Q: The target is a bacterial DUF4258 domain-containing protein: MAEQKELNRVKLIISEDTRHLMEKRHILDEDIQRVINYAEATGSKLLIRHTGHYLAYHRPVSVTYWVEYLPRDDGFMVYNTYSHRMEINEEVKE

The starting design is a 64-residue minibinder: DESYFSKEEIESIFSNAGLSKSIIEALIKLIEEDPKIIFAILYILYKAGKLDEKVFNDTFEPEN

Predicted structure:
């Protein structure tokens, strides 16, 4: 029961324009929350120097979701999101 | 009207990553429709080991 609320701790701040993109692209709040939760837990994110925003991706099932975001005191500001079905493989390090 | 890279810069970055001319032209059209997509493409190329390190360091700051 406590773990059912893990995604609720990732509070999203989403503008009307970004909400419209989500509806057009069939992306749910839960999809974005999963990306941000993964990125924050693992550090798998990059800061875009030009905008000062983080960019992260995650493939929880069969769809890879991308989120551009910034942590704030009251949640995570979402600047852009999109998805695709391709799997992104990391270069192997030894 | 937001532009993060010139068309010439994009063509050079993608050509150096080994992308074909037809793929580069298609990607440029996508970037013209949504300029922020360039960053996801660069991230993908980086993960594939195909992005010039100077371009990566000029574009992104890794989080520790």
């Amino acid at each position: 029961m406590a773990e059912q609320k893990e995604l609720n701790r990732v509070k999203l701040i989403i503008s009307e324009d970004t909400r419209h993109l989500m509806e057009k692209r069939h992306i749910l709040d839960e999809d974005i929350q999963r990306v941000i939760n993964y990125a924050e837990a693992t550090g798998s994110k990059l800061l875009i120097r030009h905008t000062g925003h983080y960019l992260a991706y995650h493939r929880p099932v069969s769809v890879t979701y991308w989120v551009e975001y910034l942590p704030r005191d009251d949640g995570f500001m979402v600047y852009n999101t999109y998805s695709h079905r391709m799997e992104i493989n990391e270069e192997v390090k030894e | 009207d937001e532009s993060y890279f010139s068309k010439e810069e994009i063509e050079s970055i993608f050509s150096n990553a080994g992308l074909s001319k037809s793929i580069i032209e298609a990607l440029i059209k996508l970037i013209e429709e949504d300029p922020k997509i360039i960053f996801a493409i660069l991230y993908i190329l980086y993960k594939a080991g195909k992005l010039d390190e100077k371009v990566f360091n000029d574009t992104f700051e890794p989080e520790n």

How does it sit on the target?

A: The structures and binding effects here are computed estimates that only experiments could confirm. The binder's third helix lays Phe39, Ala40, Tyr43 and Ile44 against a hydrophobic surface that includes target Leu46, Ile48, Trp66 and Tyr82. Binder Thr59 and Glu61 pair their backbones with target Arg49 and Leu47. Salt bridges join binder Asp34 to target Arg25, and binder Glu61 to target Arg49.

Q: In the first round, does binding get better or worse with Y43M and G49R?

A: Most likely neither. In the third helix, methionine touches the same target residues as tyrosine: Leu46, Leu55, Tyr57 and Trp66. This suggests a flexible hydrophobic chain can stand in for the ring. Binder loop position 49 has no lasting contact either way. Binder Lys36 gains contact with target Glu68, while binder Glu61 loses its salt bridge. The starting design remains the current lead.

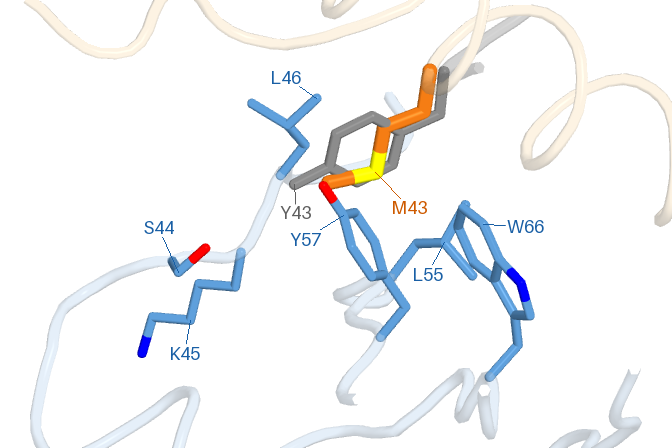
Y43M, with the old side chain gray, the new one orange and target residues blue, including Leu46, Leu55, Tyr57 and Trp66. Each close-up shows one of several predicted models, with close polar atoms joined by dashes; the text goes by what most predictions agree on, which may be fewer bonds.

Q: What does G49A do to the strength of the complex?

A: Nothing notable is predicted. Neither glycine nor alanine engages the target steadily from this loop, and the mutation is dropped.

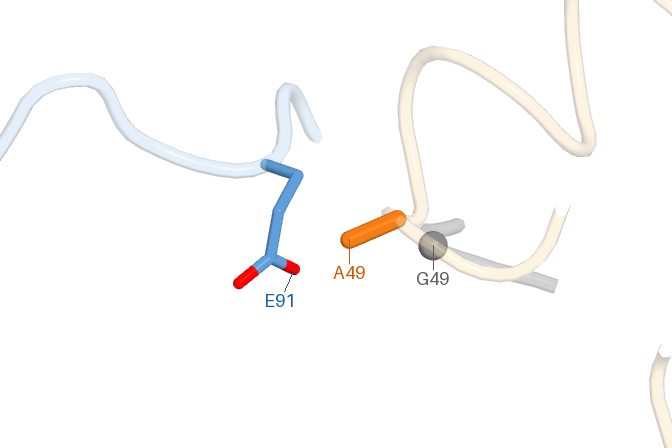
G49A with target Glu91.

Q: True or false: D1S with P62I would boost affinity.

A: True, predicted affinity goes up, and both enter the current lead. The contacts don't explain why. The binder's first residue stays free of the target, and strand position 62 only grazes target Leu46 before and after. Binder Glu61 even loses its packing against target Arg49. Isoleucine generally suits a strand better than proline, but neither mutation can be credited alone.

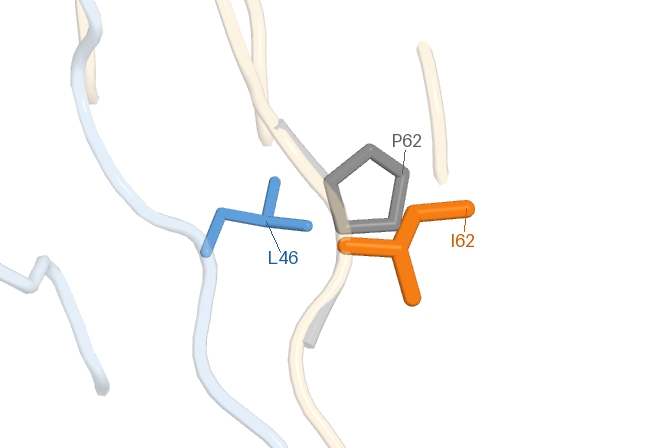
P62I with target Leu46.

Q: Evaluate G49D: better binder, worse binder or equivalent?

A: Equivalent, by prediction. In the current lead, Gly49 brushes target Glu91, while aspartate makes no stable contact. That faint touch appears dispensable, and glycine stays.

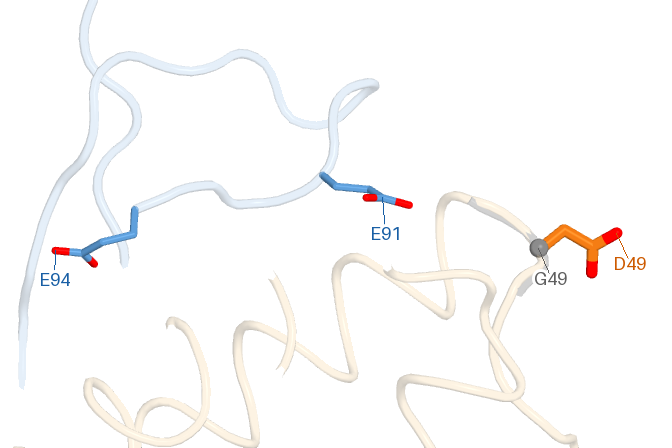
G49D with target Glu91 and Glu94.

Q: How is binding affected by G49N?

A: It isn't, really, in the model. Asparagine also finds no partner and is not kept. This loop position seems indifferent to the sizes and charges tried.

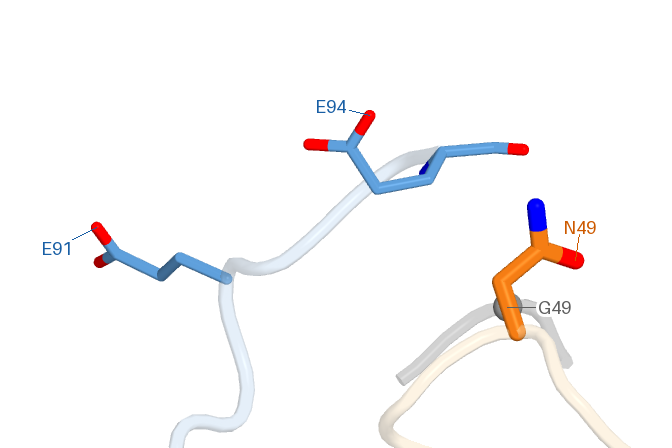
G49N with target Glu91 and Glu94.

Q: Do D58E and F60L damage the interface?

A: No, binding is expected to hold. In the binder's strand, Phe60 rests on target Leu46 and Ile48 and makes a backbone hydrogen bond to target Arg49; leucine keeps only the Ile48 contact. Binder position 58, in the fourth helix, remains peripheral. Binder Tyr43 and Phe56 lose some packing, but Ile62 settles against target Leu46, and Glu63 gains contacts with target Lys45 and Leu47, perhaps compensating. Neither mutation is kept.

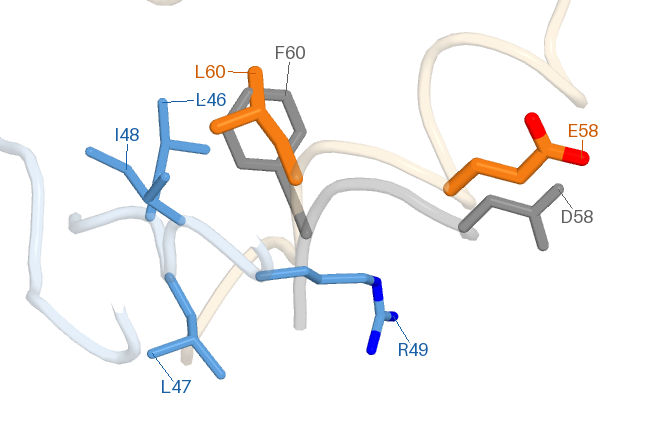
F60L and D58E with target Leu46, Leu47, Ile48 and Arg49.

Q: Is binding better or worse with A40Y, T59W and E61L?

A: Far worse, according to the prediction, so all are dropped. Binder Tyr40 keeps alanine's contacts with target Trp66 and Tyr82 and also reaches Leu55 and Asn80. However, binder Phe39 leaves target Ile48 and binder Tyr43 picks up target Lys45, so the larger ring may displace the helix. Binder Trp59 and Leu61 preserve the backbone pairing, though leucine trades the salt bridge to target Arg49 for packing. The blame can't be assigned to one mutation.

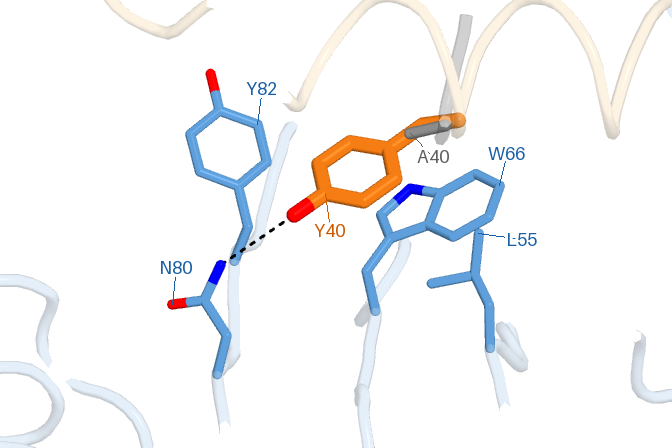
A40Y with target Leu55, Trp66, Asn80 and Tyr82.

Q: What does K47H do to the strength of the complex?

A: It weakens the modelled complex. Binder Lys47, in the third helix, lies against target Glu90. Histidine keeps that contact, adds packing with target Tyr57 and Ile88, and hydrogen-bonds to Tyr57 and the Glu91 backbone. Those gains don't explain a loss; possibly lysine's positive charge suits this acidic stretch better. Lysine stays.

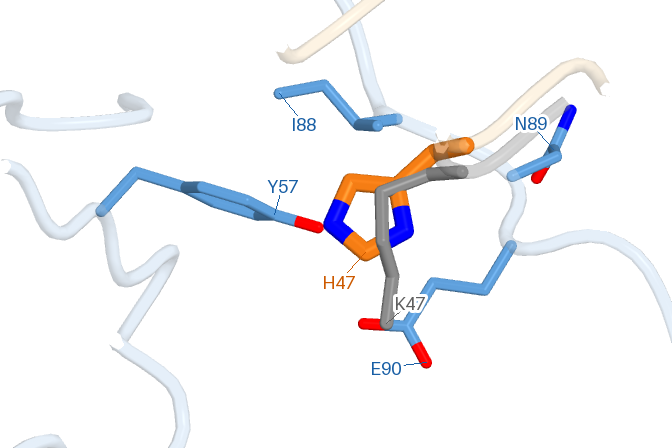
K47H with target Tyr57, Ile88, Asn89 and Glu90.

Q: True or false: Y46E with F60R would raise affinity.

A: False; predicted affinity falls sharply, and the pair is discarded. The binder can't be placed reliably, so its new contacts are unknown. Arginine may fit poorly where Phe60 covers target Leu46 and Ile48. Binder Tyr46 has no steady target contact, but replacing it could disturb the third helix.

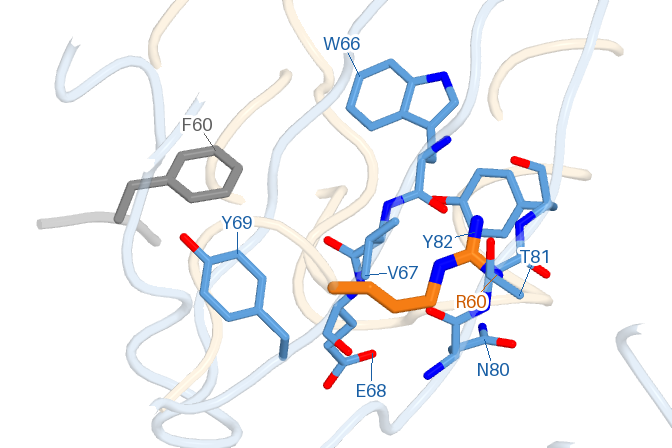
F60R overlaid on the earlier design's pose, with target residues including Trp66, Glu68, Asn80 and Tyr82.

Q: Does T59D give a better, worse or equivalent binder?

A: A far worse one, as computed. Aspartate keeps the backbone bond to target Arg49, yet the binder shifts. Its Tyr4, Asp34 and Phe39 lose target His50, Arg25 and Ile48 respectively, while its Leu27 meets target Met86 and Ile88, and its Ile37 meets Trp66. A charge at the end of the fourth helix may unsettle the junction with the strand. Threonine stays.

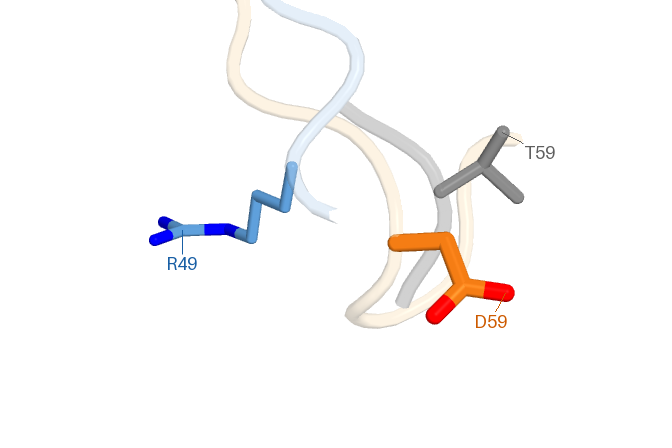
T59D with target Arg49.

Q: How is binding affected by Y43D, F56V and N57W?

A: Very negatively in the prediction, with no dependable placement, so none is kept. Aspartate puts a charge where binder Tyr43 covers target Leu46, Leu55, Tyr57 and Trp66, which is plausibly costly. The fourth-helix mutations could also contribute, since binder Phe56 leans on target Leu46 and Asn57 makes a backbone hydrogen bond to target Arg49.

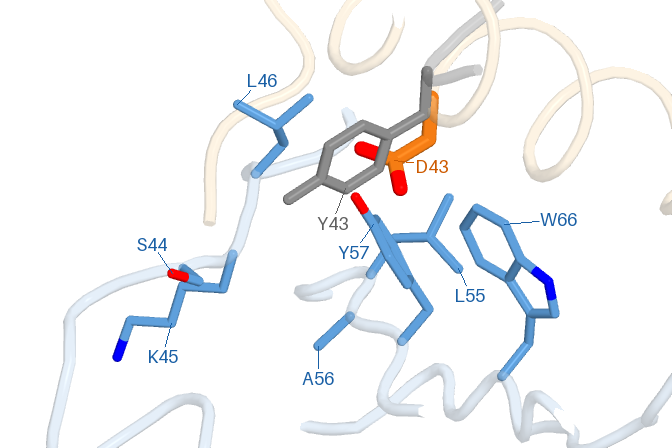
Y43D overlaid on the earlier design's pose, with target residues including Leu46, Leu55, Tyr57 and Trp66.

Q: Do Y4A, K36S and E63Q harm the interface?

A: No, they are predicted to benefit binding, and all join the current lead. Binder Ala4 still touches target His50. In the third helix, Ser36 replaces lysine's salt bridge to target Glu68 with a hydrogen bond to Asn80. In the binder's tail, Gln63 stays against target Lys45 and Tyr54 and adds a backbone bond to Lys45. That longer pairing may help, though no mutation is isolated. Binder Tyr43 and Phe56 meanwhile lose target Leu55 and Leu46.

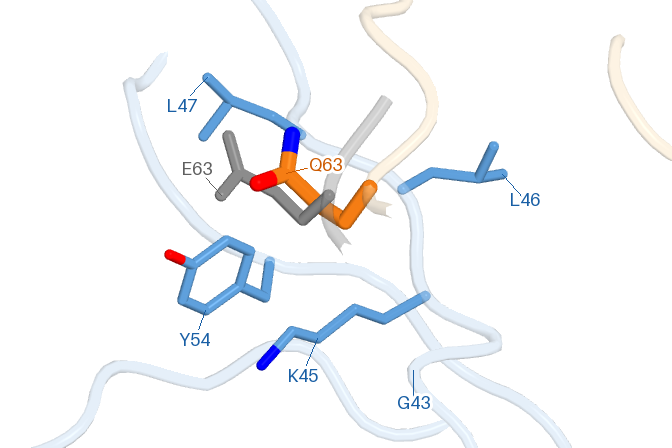
E63Q with target Gly43, Lys45, Leu46, Leu47 and Tyr54.

Q: Does binding get better or worse with A40V?

A: Better, the prediction says, and valine is carried forward. Like alanine, it sits against target Trp66 and Tyr82, and its extra methyl groups probably fill the space more snugly. Binder Asp34 and Ile37 gain hydrogen bonds to target Tyr82, while binder Ser36 loses its bond to Asn80.

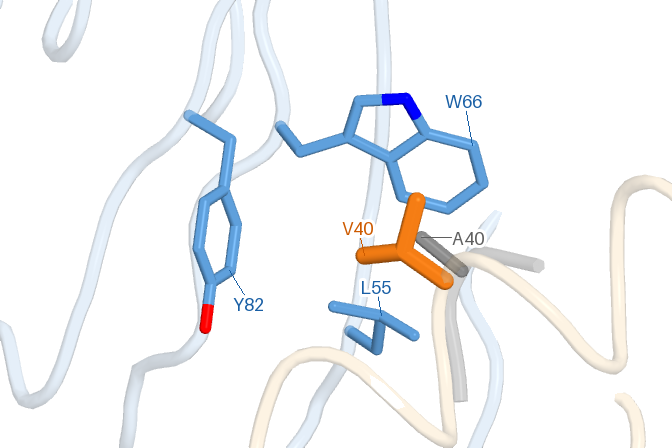
A40V with target Leu55, Trp66 and Tyr82.

Q: What do V40I, D58E and E61Y do to the complex?

A: They are expected to weaken it and are dropped. Binder Ile40 still meets target Trp66 and Tyr82, but binder Asp34 and Ile37 let go of Tyr82, hinting that isoleucine is too large. Binder Glu58, like aspartate, only skims target Arg49, and Tyr61 swaps the salt bridge with that arginine for packing. The causes can't be separated, although the first round loses that bridge without a net cost.

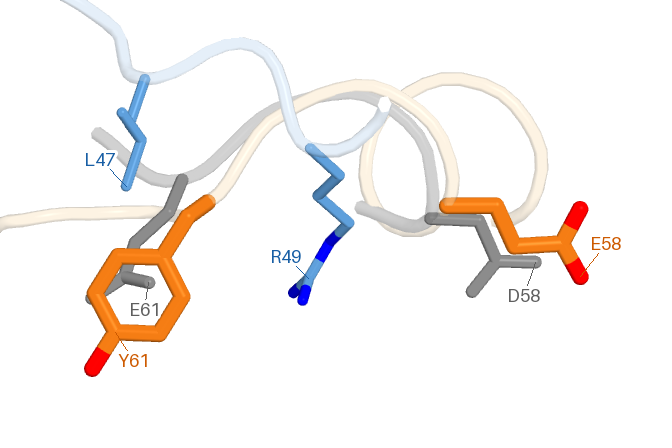
E61Y and D58E with target Leu47 and Arg49.

Q: True or false: S3L, S12E and N57D would boost affinity.

A: False; computed affinity stays level. Binder position 3 only brushes target His50 either way, and position 12 stays off the interface. Binder Asp57 keeps asparagine's backbone hydrogen bond to target Arg49, which presumably depends little on this side-chain swap. The current lead stands.

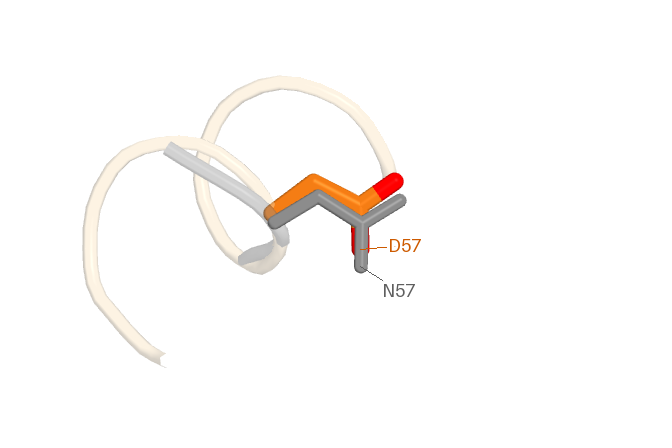
N57D, with no target residue close enough to draw.

Q: Evaluate E2P: better, worse or equivalent?

A: Equivalent in the model, and not kept. This binder loop position makes a backbone hydrogen bond to target His50 with either residue, so glutamate's charge seems unnecessary.

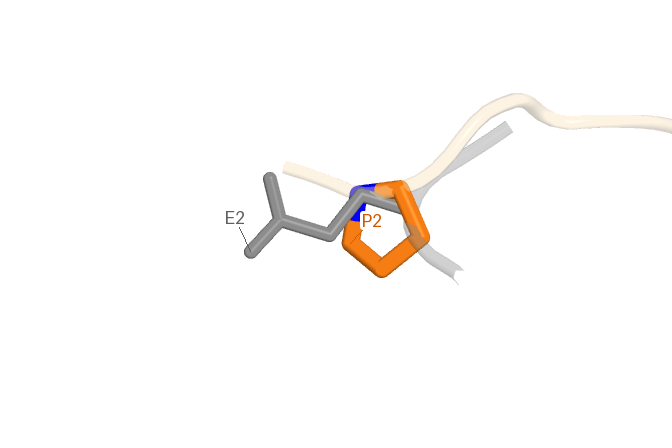
E2P, with no target residue near enough to show.

Q: How is binding affected by S12E alone?

A: No real change is predicted. Neither residue makes a lasting target contact from the binder's first helix, and serine stays.

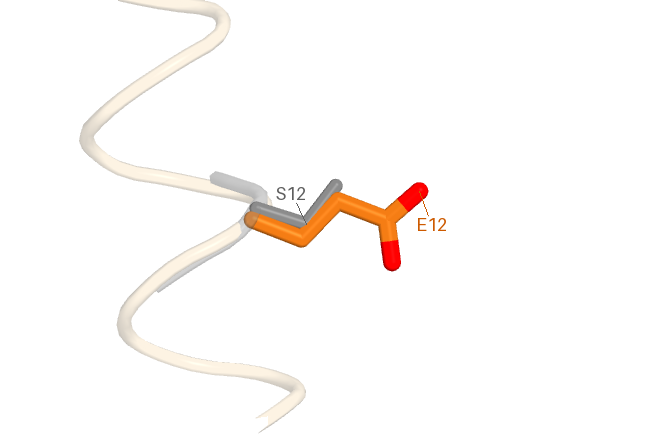
S12E, with no target residue within drawing range.

Q: Do E2P, N16D and A17S damage the interface?

A: No, predicted binding holds. Here binder Pro2 loses the hydrogen bond and merely grazes target His50, suggesting that bond matters little. Binder positions 16 and 17, in the first helix, remain outside the interface. None is adopted.

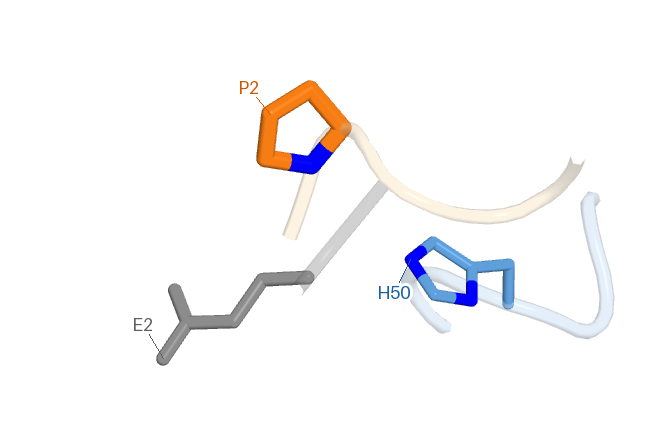
E2P with target His50, the old binder overlaid on the new pose.

Q: Which design is best overall?

A: The one carrying D1S, Y4A, K36S, A40V, P62I and E63Q: SESAFSKEEIESIFSNAGLSKSIIEALIKLIEEDPSIIFVILYILYKAGKLDEKVFNDTFEIQN

It is predicted to bind far better than the starting design, and its interface is modelled with confidence.

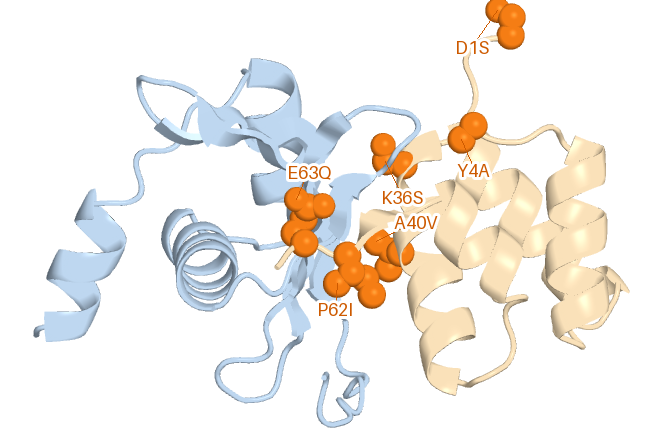
The whole final complex, with the target pale blue, the binder pale orange and side chains that differ from the start as orange spheres.

Q: What does this target want from a binder?

A: The predictions favor a hydrophobic helix face beside a paired strand. On the helix, binder Phe39 covers target Ile48, Val40 fits against Trp66 and Tyr82, and Tyr43 spans Leu46, Tyr57 and Trp66. Valine at 40 is the only gain traced to a single mutation, while methionine appears tolerable at 43.

Along the strand and its flanks, binder Thr59, Glu61 and Gln63 pair backbones with target Arg49, Leu47 and Lys45, and the hydrophobic Phe60 and Ile62 rest on target Leu46. Complementary charges line the rim: binder Asp34 with target Arg25, binder Lys47 with target Glu90, and binder Glu61 with target Arg49.

The predictions disfavor aspartate at binder position 59 and histidine at 47. Charges at 43 or 60, residues larger than valine at 40 and replacements for Glu61 also look risky, though that evidence comes from combined mutations. Changes at binder positions 12 and 49 make little difference, and added contacts alone do not ensure better predicted binding.